Designing a minibinder against AsIV-cont00015-ORF1

The target is AsIV-cont00015-ORF1 from Apophua simplicipes ichnovirus, or possibly one domain of it: MYCVVDVLGFKQSGKEFVLKEFAMVTIDVKTVKHLEFVVKPPYPFNSLLKEYQYINSRLTRNVHGISWDSGTIPYEESKLYIRELLKKVHTIYVRGSEKRVWLRSLLNFSVQVVDLKKLECPSARELKKVSELHMCI

The starting design is a helical minibinder of 66 residues: MIKLSKEEESKFQVGLGYLWVEIRENKDKIDEEDLKEIKRIFSREFDNADEHMEAVRKAVKKIRKK

Computed backbone of the complex, before any changes:
Amino acid sequence: MYCVVDVLGFKQSGKEFVLKEFAMVTIDVKTVKHLEFVVKPPYPFNSLLKEYQYINSRLTRNVHGISWDSGTIPYEESKLYIRELLKKVHTIYVRGSEKRVWLRSLLNFSVQVVDLKKLECPSARELKKVSELHMCI
Amino acid sequence: MIKLSKEEESKFQVGLGYLWVEIRENKDKIDEEDLKEIKRIFSREFDNADEHMEAVRKAVKKIRKK
């Protein structure tokens, strides 16, 4: 059983990642299950430094479209929930070294976390690299 | 790049990651028709993420069956 994970979110002081959306697909022998949720903010938008209010407004507008105030799962509860979802998975795939490092820092158990960039996986935004797929296959 | 489905970005990303893992595990089974469908899936020209994920699932199923 393996899974593929992606996360979206915001920035706070020290360029720290603030989780907003978690998505995974779990692949077992005959089953493929998708899960996605949006996490409530850990504190009000106004408590961010002004620099990060500006950065995060641009992330909502230009990148992911998710508002700071949205979400259904409390922030600290979401961390426990993600650990429960992932503790039985043998291998986790995620794209990008920052996402891999963040996920490793969240997980308090041993599991293989593979960066899809190391497997030459193009992002959804890298349409040019679809042509590389042709060359590699 | 113009964002077409901001609220569904993570679902597109996990679908592409799944497809890529399966392509690498089944590379010797991929023919020209599979490659055409793989290129279409990576282009993200879908109305929504559910249709995209279904296309991924079908493509993987077809490749694995060989």

The site on the target includes strands bearing hydrophobic residues such as Y2, V25, I27 and Y93, along with acidic D6 and E21. Beside them lie a patch around H64 and a long, mostly looped stretch from L119 to I137. All structures and binding outcomes here are computed, not measured. Each mutant is made from the best design so far and compared with it.

Mutant 1. Q: Binder E22, in helix 1, hydrogen-bonds to target Y2, while binder K39, in helix 2, grazes target V130. What follows from E to D at position 22 together with K to A at position 39?

A: Predicted affinity is far lower, and no reliable pose emerges. The shorter aspartate may fail to reach target Y2, but the two mutations cannot be judged separately.

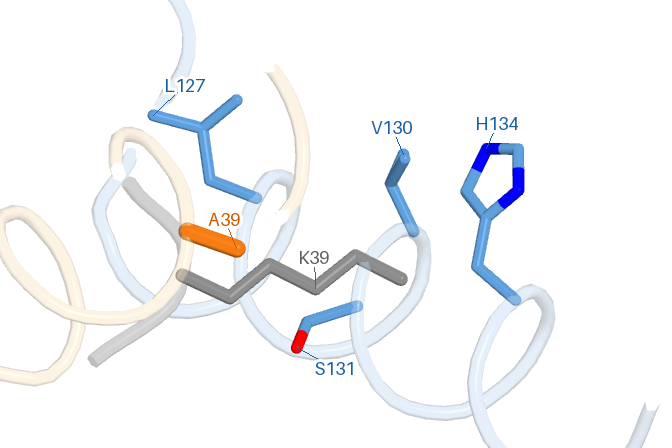
K to A at binder position 39 near target L127, V130, S131 and H134, with the old side chain gray, the new one orange and target residues blue. The close-ups each come from a single predicted structure, whose polar contacts are dashed; the description keeps to bonds found in a majority of the models.

Mutant 2. Q: Binder S10, in helix 1, hydrogen-bonds to target D6 and E21. How does S to A at position 10 fare?

A: It is a much poorer predicted binder. The binder adopts a different pose, with A10 only brushing target Y93. Losing the hydroxyl may remove an anchor that this particular design relies on.

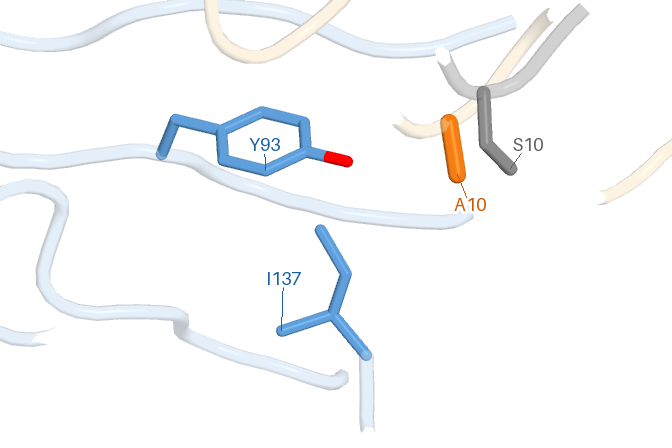
S to A at binder position 10, with the old binder laid onto the new pose, near target Y93 and I137.

Mutant 3. Q: Binder M53, in helix 3, makes only glancing contact with target H34. What does M to K at position 53 do?

A: It is predicted to boost binding, and this becomes the best design so far. K53 rests against target H34, which binder K11 no longer touches. Elsewhere, binder E9 gains a salt bridge to target R125 and binder Q13 meets target S123. Lysine may suit this polar spot near acidic target E36, though the gain could also come from those distant adjustments.

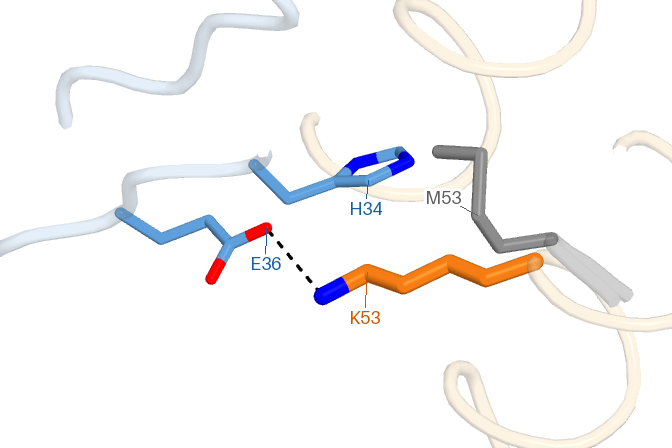
M to K at binder position 53, with target H34 and E36.

Mutant 4. Q: Binder S10 now hydrogen-bonds to target D6 and lies against target L8. What about S to D at position 10?

A: The mutant underperforms badly in silico and has no dependable pose. A larger, negative side chain beside target D6 and E21 probably brings both crowding and repulsion.

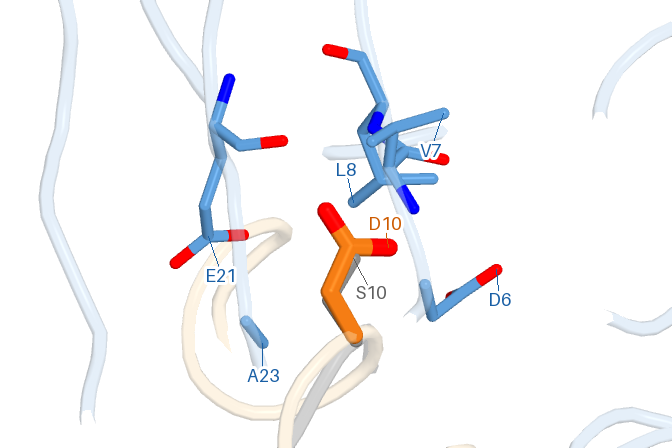
S to D at binder position 10, laid onto the earlier design's pose, with target D6, L8 and E21.

Mutant 5. Q: Binder V21, in helix 1, sits against the rings of target Y2 and Y93. What is the effect of V to I at position 21?

A: Predicted affinity is lower. I21 keeps both tyrosines and reaches target L116, but binder Q13 loses its contacts with target S123 and A124. The extra carbon may nudge the helix, costing more elsewhere than it gains locally.

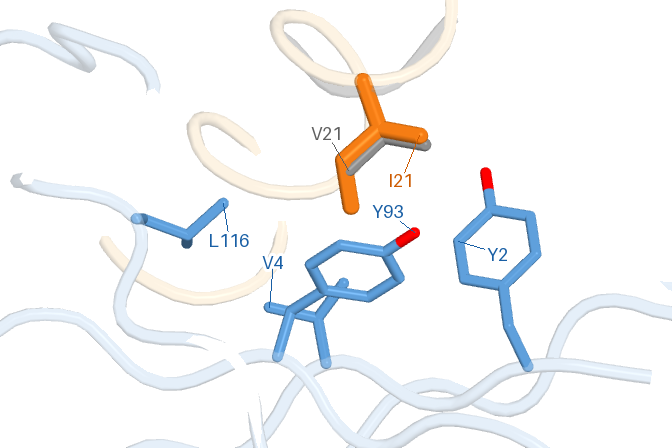
V to I at binder position 21, with target Y2, Y93 and L116.

Mutant 6. Q: With binder V21 still against those target tyrosines, how does V to K at position 21 compare?

A: It is predicted to diminish binding sharply, and the model finds no convincing pose. Lysine is probably too long for this hydrophobic spot, and burying its charge would be costly.

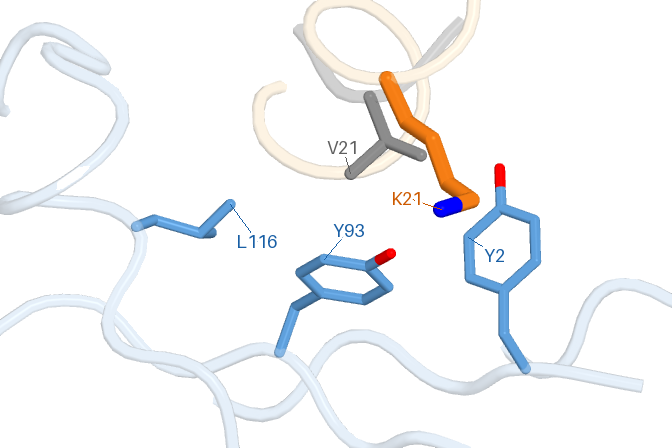
V to K at binder position 21, laid onto the earlier design's pose, with target Y2, Y93 and L116.

Mutant 7. Q: What happens at the same contact with target Y2 and Y93 on changing V to M at position 21?

A: This is a far poorer predicted binder. M21 adds contacts with target L116 and L119, while binder V14 loses target M24 and V25. All three replacements are larger than valine, which suggests that room is limited if the helix is to lie properly.

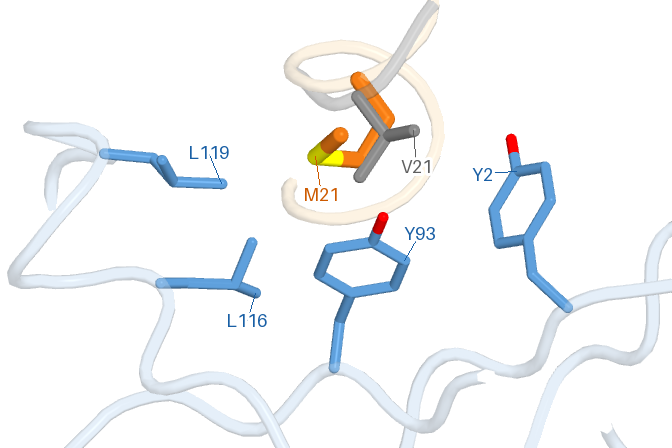
V to M at binder position 21, with target Y2, Y93, L116 and L119.

Mutant 8. Q: Binder Q13, in helix 1, touches target D6 and hydrogen-bonds to the backbone of target P122 and A124. What comes of Q to G at position 13?

A: Predicted affinity is much lower. G13 hardly meets target D6, and binder L16 loses target A124. Glycine probably leaves a gap between the target's strand and loop, and it may also loosen the helix.

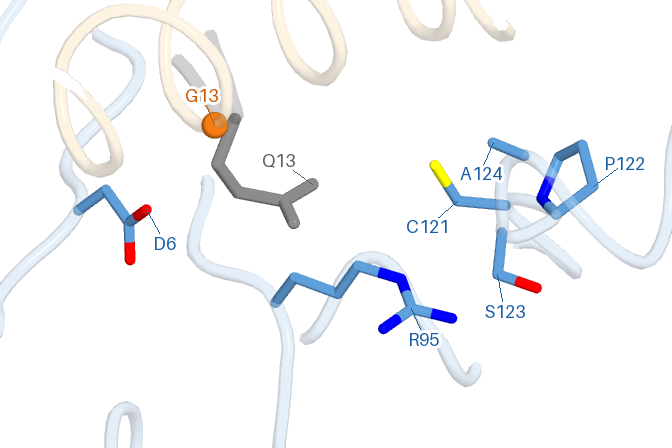
Q to G at binder position 13, with target D6, P122, S123 and A124.

Mutant 9. Q: Binder S10 hydrogen-bonds to target D6, and binder G15, also in helix 1, has no consistent target contact. How does S to A at position 10 fare with G to N at position 15?

A: The pair outperforms in silico, and both mutations are carried forward. A10 nestles against target D6 and L8, and N15 just brushes target H34. The serine hydroxyl is thus dispensable here, unlike in mutant 2. Replacing glycine may steady the helix, but this design also carries K53, so N15 cannot be given the credit.

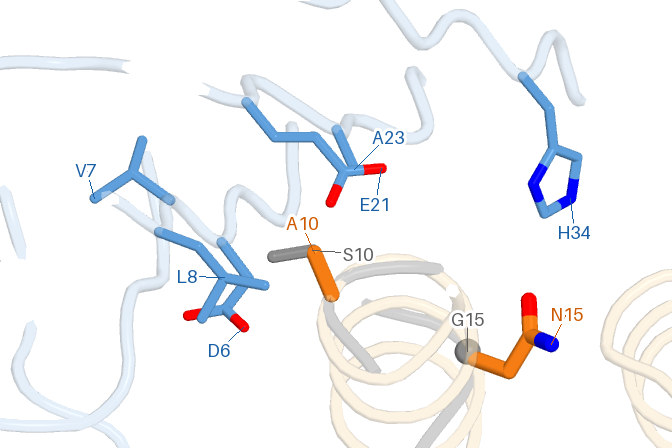
S to A at binder position 10 and G to N at position 15, with target D6, L8, E21 and H34.

Mutant 10. Q: In helix 1, binder E9 forms a salt bridge with target R125, and binder V14 lies on target V5, D6, A23, M24 and V25. What results from E to L at position 9 plus V to K at position 14?

A: The combination is predicted to diminish binding greatly, leaving no trustworthy pose. It removes a salt bridge and puts a charge on a largely hydrophobic patch, and either change could be responsible.

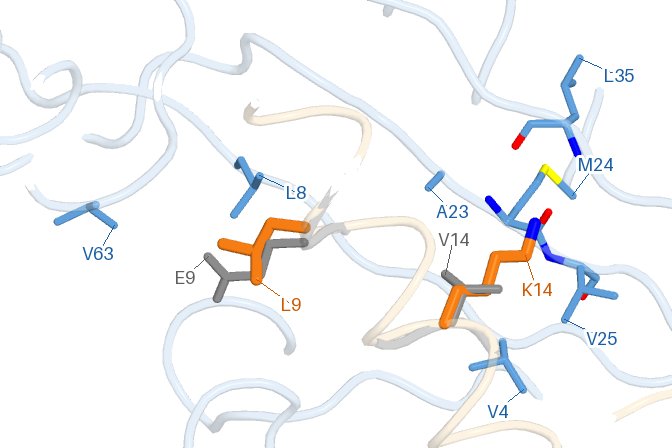
E to L at binder position 9 and V to K at position 14, laid onto the earlier design's pose, with target L8, A23, M24 and V25.

Mutant 11. Q: Binder Q13 spans from target D6 to the backbone of target P122 and A124. What does Q to N at position 13 do?

A: Predicted affinity is about the same, and Q13 stays. N13 gives up the backbone hydrogen bonds but makes one to target D6. The shorter amide seems to trade one polar partner for another.

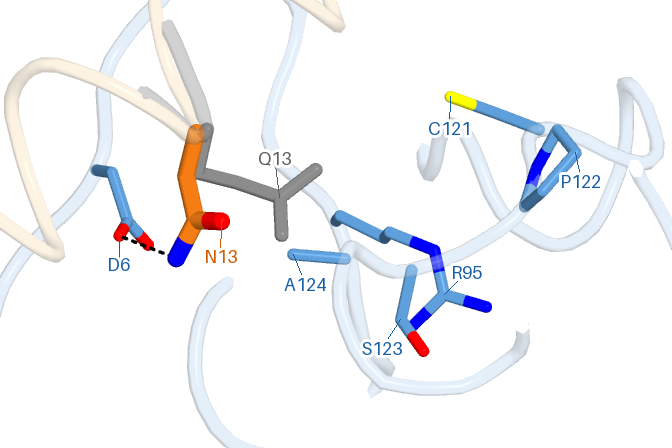
Q to N at binder position 13, with target D6, P122 and A124.

Mutant 12. Q: Binder K6, in the loop before helix 1, touches target H64 and hydrogen-bonds to the backbone of target R61. How does K to L at position 6 compare?

A: It performs about equally in silico and is not adopted. L6 lies against target V63 and H64, and this packing may offset the lost hydrogen bond.

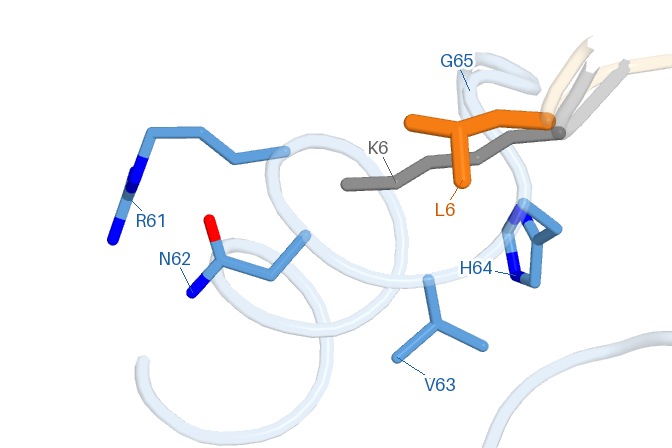
K to L at binder position 6, with target R61, V63 and H64.

Mutant 13. Q: Binder Q13 still contacts target D6 and the backbone of target P122 and A124. What about Q to R at position 13?

A: The mutant is a poorer predicted binder. R13 touches target D6 but loses the backbone hydrogen bonds and comes close to positive target K99. The salt bridge from binder E9 to target R125 also disappears. Bulk and repulsion probably outweigh any attraction to target D6.

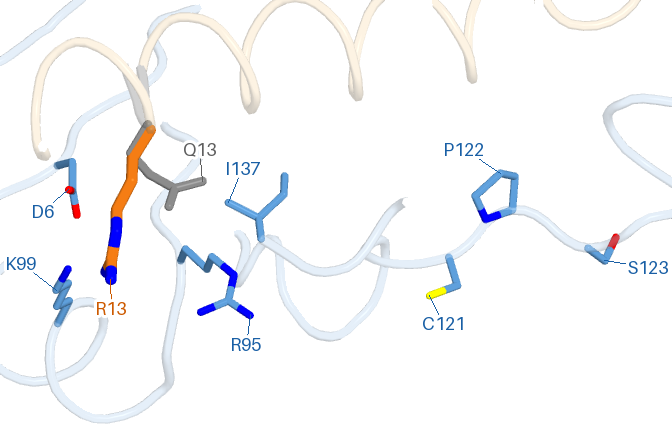
Q to R at binder position 13, with target D6, R95, K99 and P122.

Mutant 14. Q: Binder S43, in the loop after helix 2, skims target L127 and V130. What follows from S to L at position 43?

A: Predicted binding is essentially unchanged, so S43 remains. L43 meets target S131, E132 and L133, while binder W20 loses target L133. The contacts may simply be redistributed.

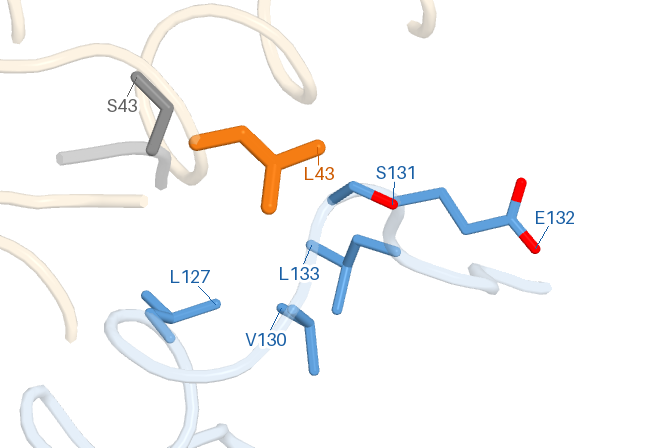
S to L at binder position 43, with target L127, V130, S131, E132 and L133.

Mutant 15. Q: Binder Y18, in helix 1, rests on target V25, I27 and V32. What is the effect of Y to F at position 18?

A: Predicted affinity is higher, and F18 joins the best design so far. The ring keeps the same partners, and binder Q13 gains contacts with target R95 and A124. These hydrophobic neighbors offer a hydroxyl no side-chain hydrogen bond, so removing it probably makes the ring easier to bury.

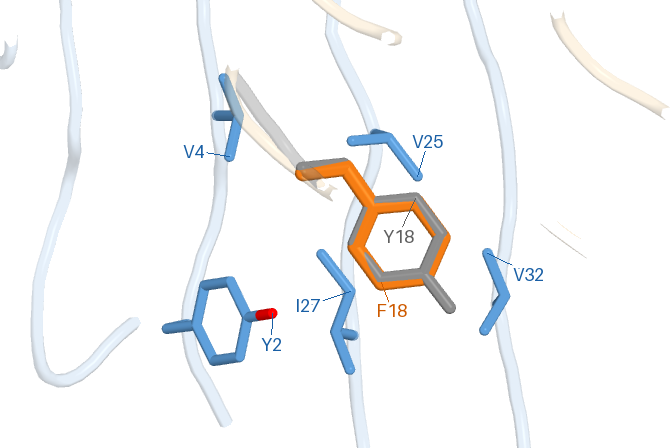
Y to F at binder position 18, with target V25, I27 and V32.

Mutant 16. Q: Binder E45, in the loop after helix 2, leans on target V130. How does E to D at position 45 fare?

A: It underperforms in silico. D45 makes no lasting target contact, binder S43 loses target V130, and binder R44 loses its backbone hydrogen bond with target K128. Glutamate's reach may help hold the two loops together.

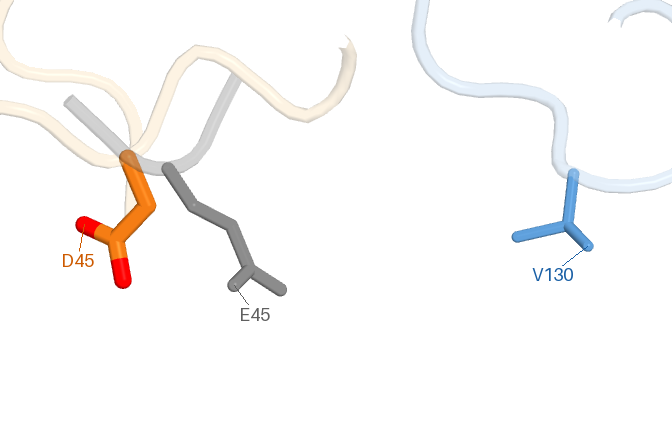
E to D at binder position 45, with target V130.

Mutant 17. Q: Starting again from binder E45 against target V130, what does E to L at position 45 do?

A: Predicted affinity is far lower, with no well-defined pose. The contacts do not explain this, since leucine might be expected to suit a valine. The binder loop may need both glutamate's length and its polarity.

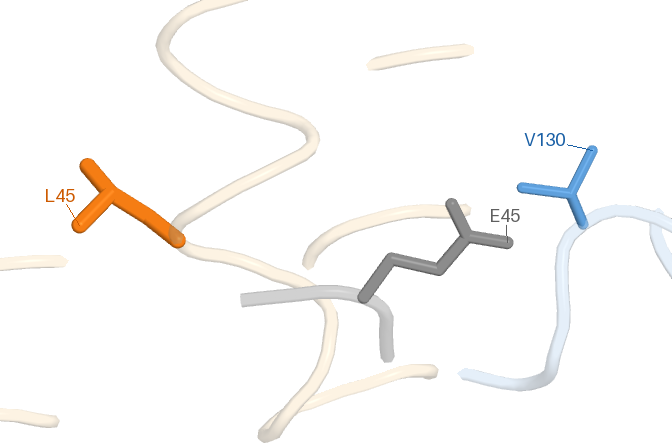
E to L at binder position 45, laid onto the earlier design's pose, with target V130.

The best design overall is mutant 15: MIKLSKEEEAKFQVNLGFLWVEIRENKDKIDEEDLKEIKRIFSREFDNADEHKEAVRKAVKKIRKK

It carries S to A at position 10, G to N at position 15, Y to F at position 18 and M to K at position 53. It is a far better predicted binder than the starting design, and its interface is modelled with confidence.

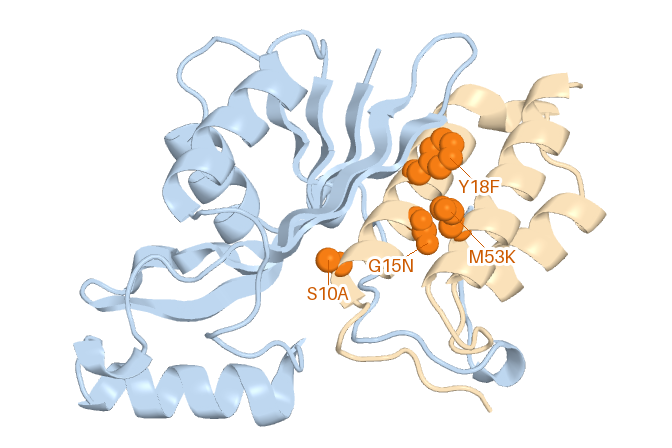
The final complex, with the target pale blue, the binder pale orange and side chains that differ from the start as orange spheres.

What does this target want from a binder? The predictions favor a helix that lays well-fitted hydrophobic side chains on the target's strands. Binder position 21 prefers compact valine against target Y2 and Y93, and position 18 prefers phenylalanine to tyrosine against target V25, I27 and V32. Binder V14 covers target A23 to V25, and binder W20 lies along target L119 to P122, though neither is tested alone.

Around this core, the predictions favor a neutral amide at binder position 13, glutamate at 45, and lysine at 53 beside target H34. Position 10 suits a small, uncharged residue, with alanine succeeding only alongside N15 and K53. Binder E9 and E22 supply polar links to target R125 and Y2 and seem worth keeping, although each is changed only in a pair. Positions 6 and 43 tolerate leucine without predicted gain.

The changes to avoid are larger side chains at binder position 21, a negative charge at 10, glycine or arginine at 13, aspartate or leucine at 45, and probably a buried charge at 14.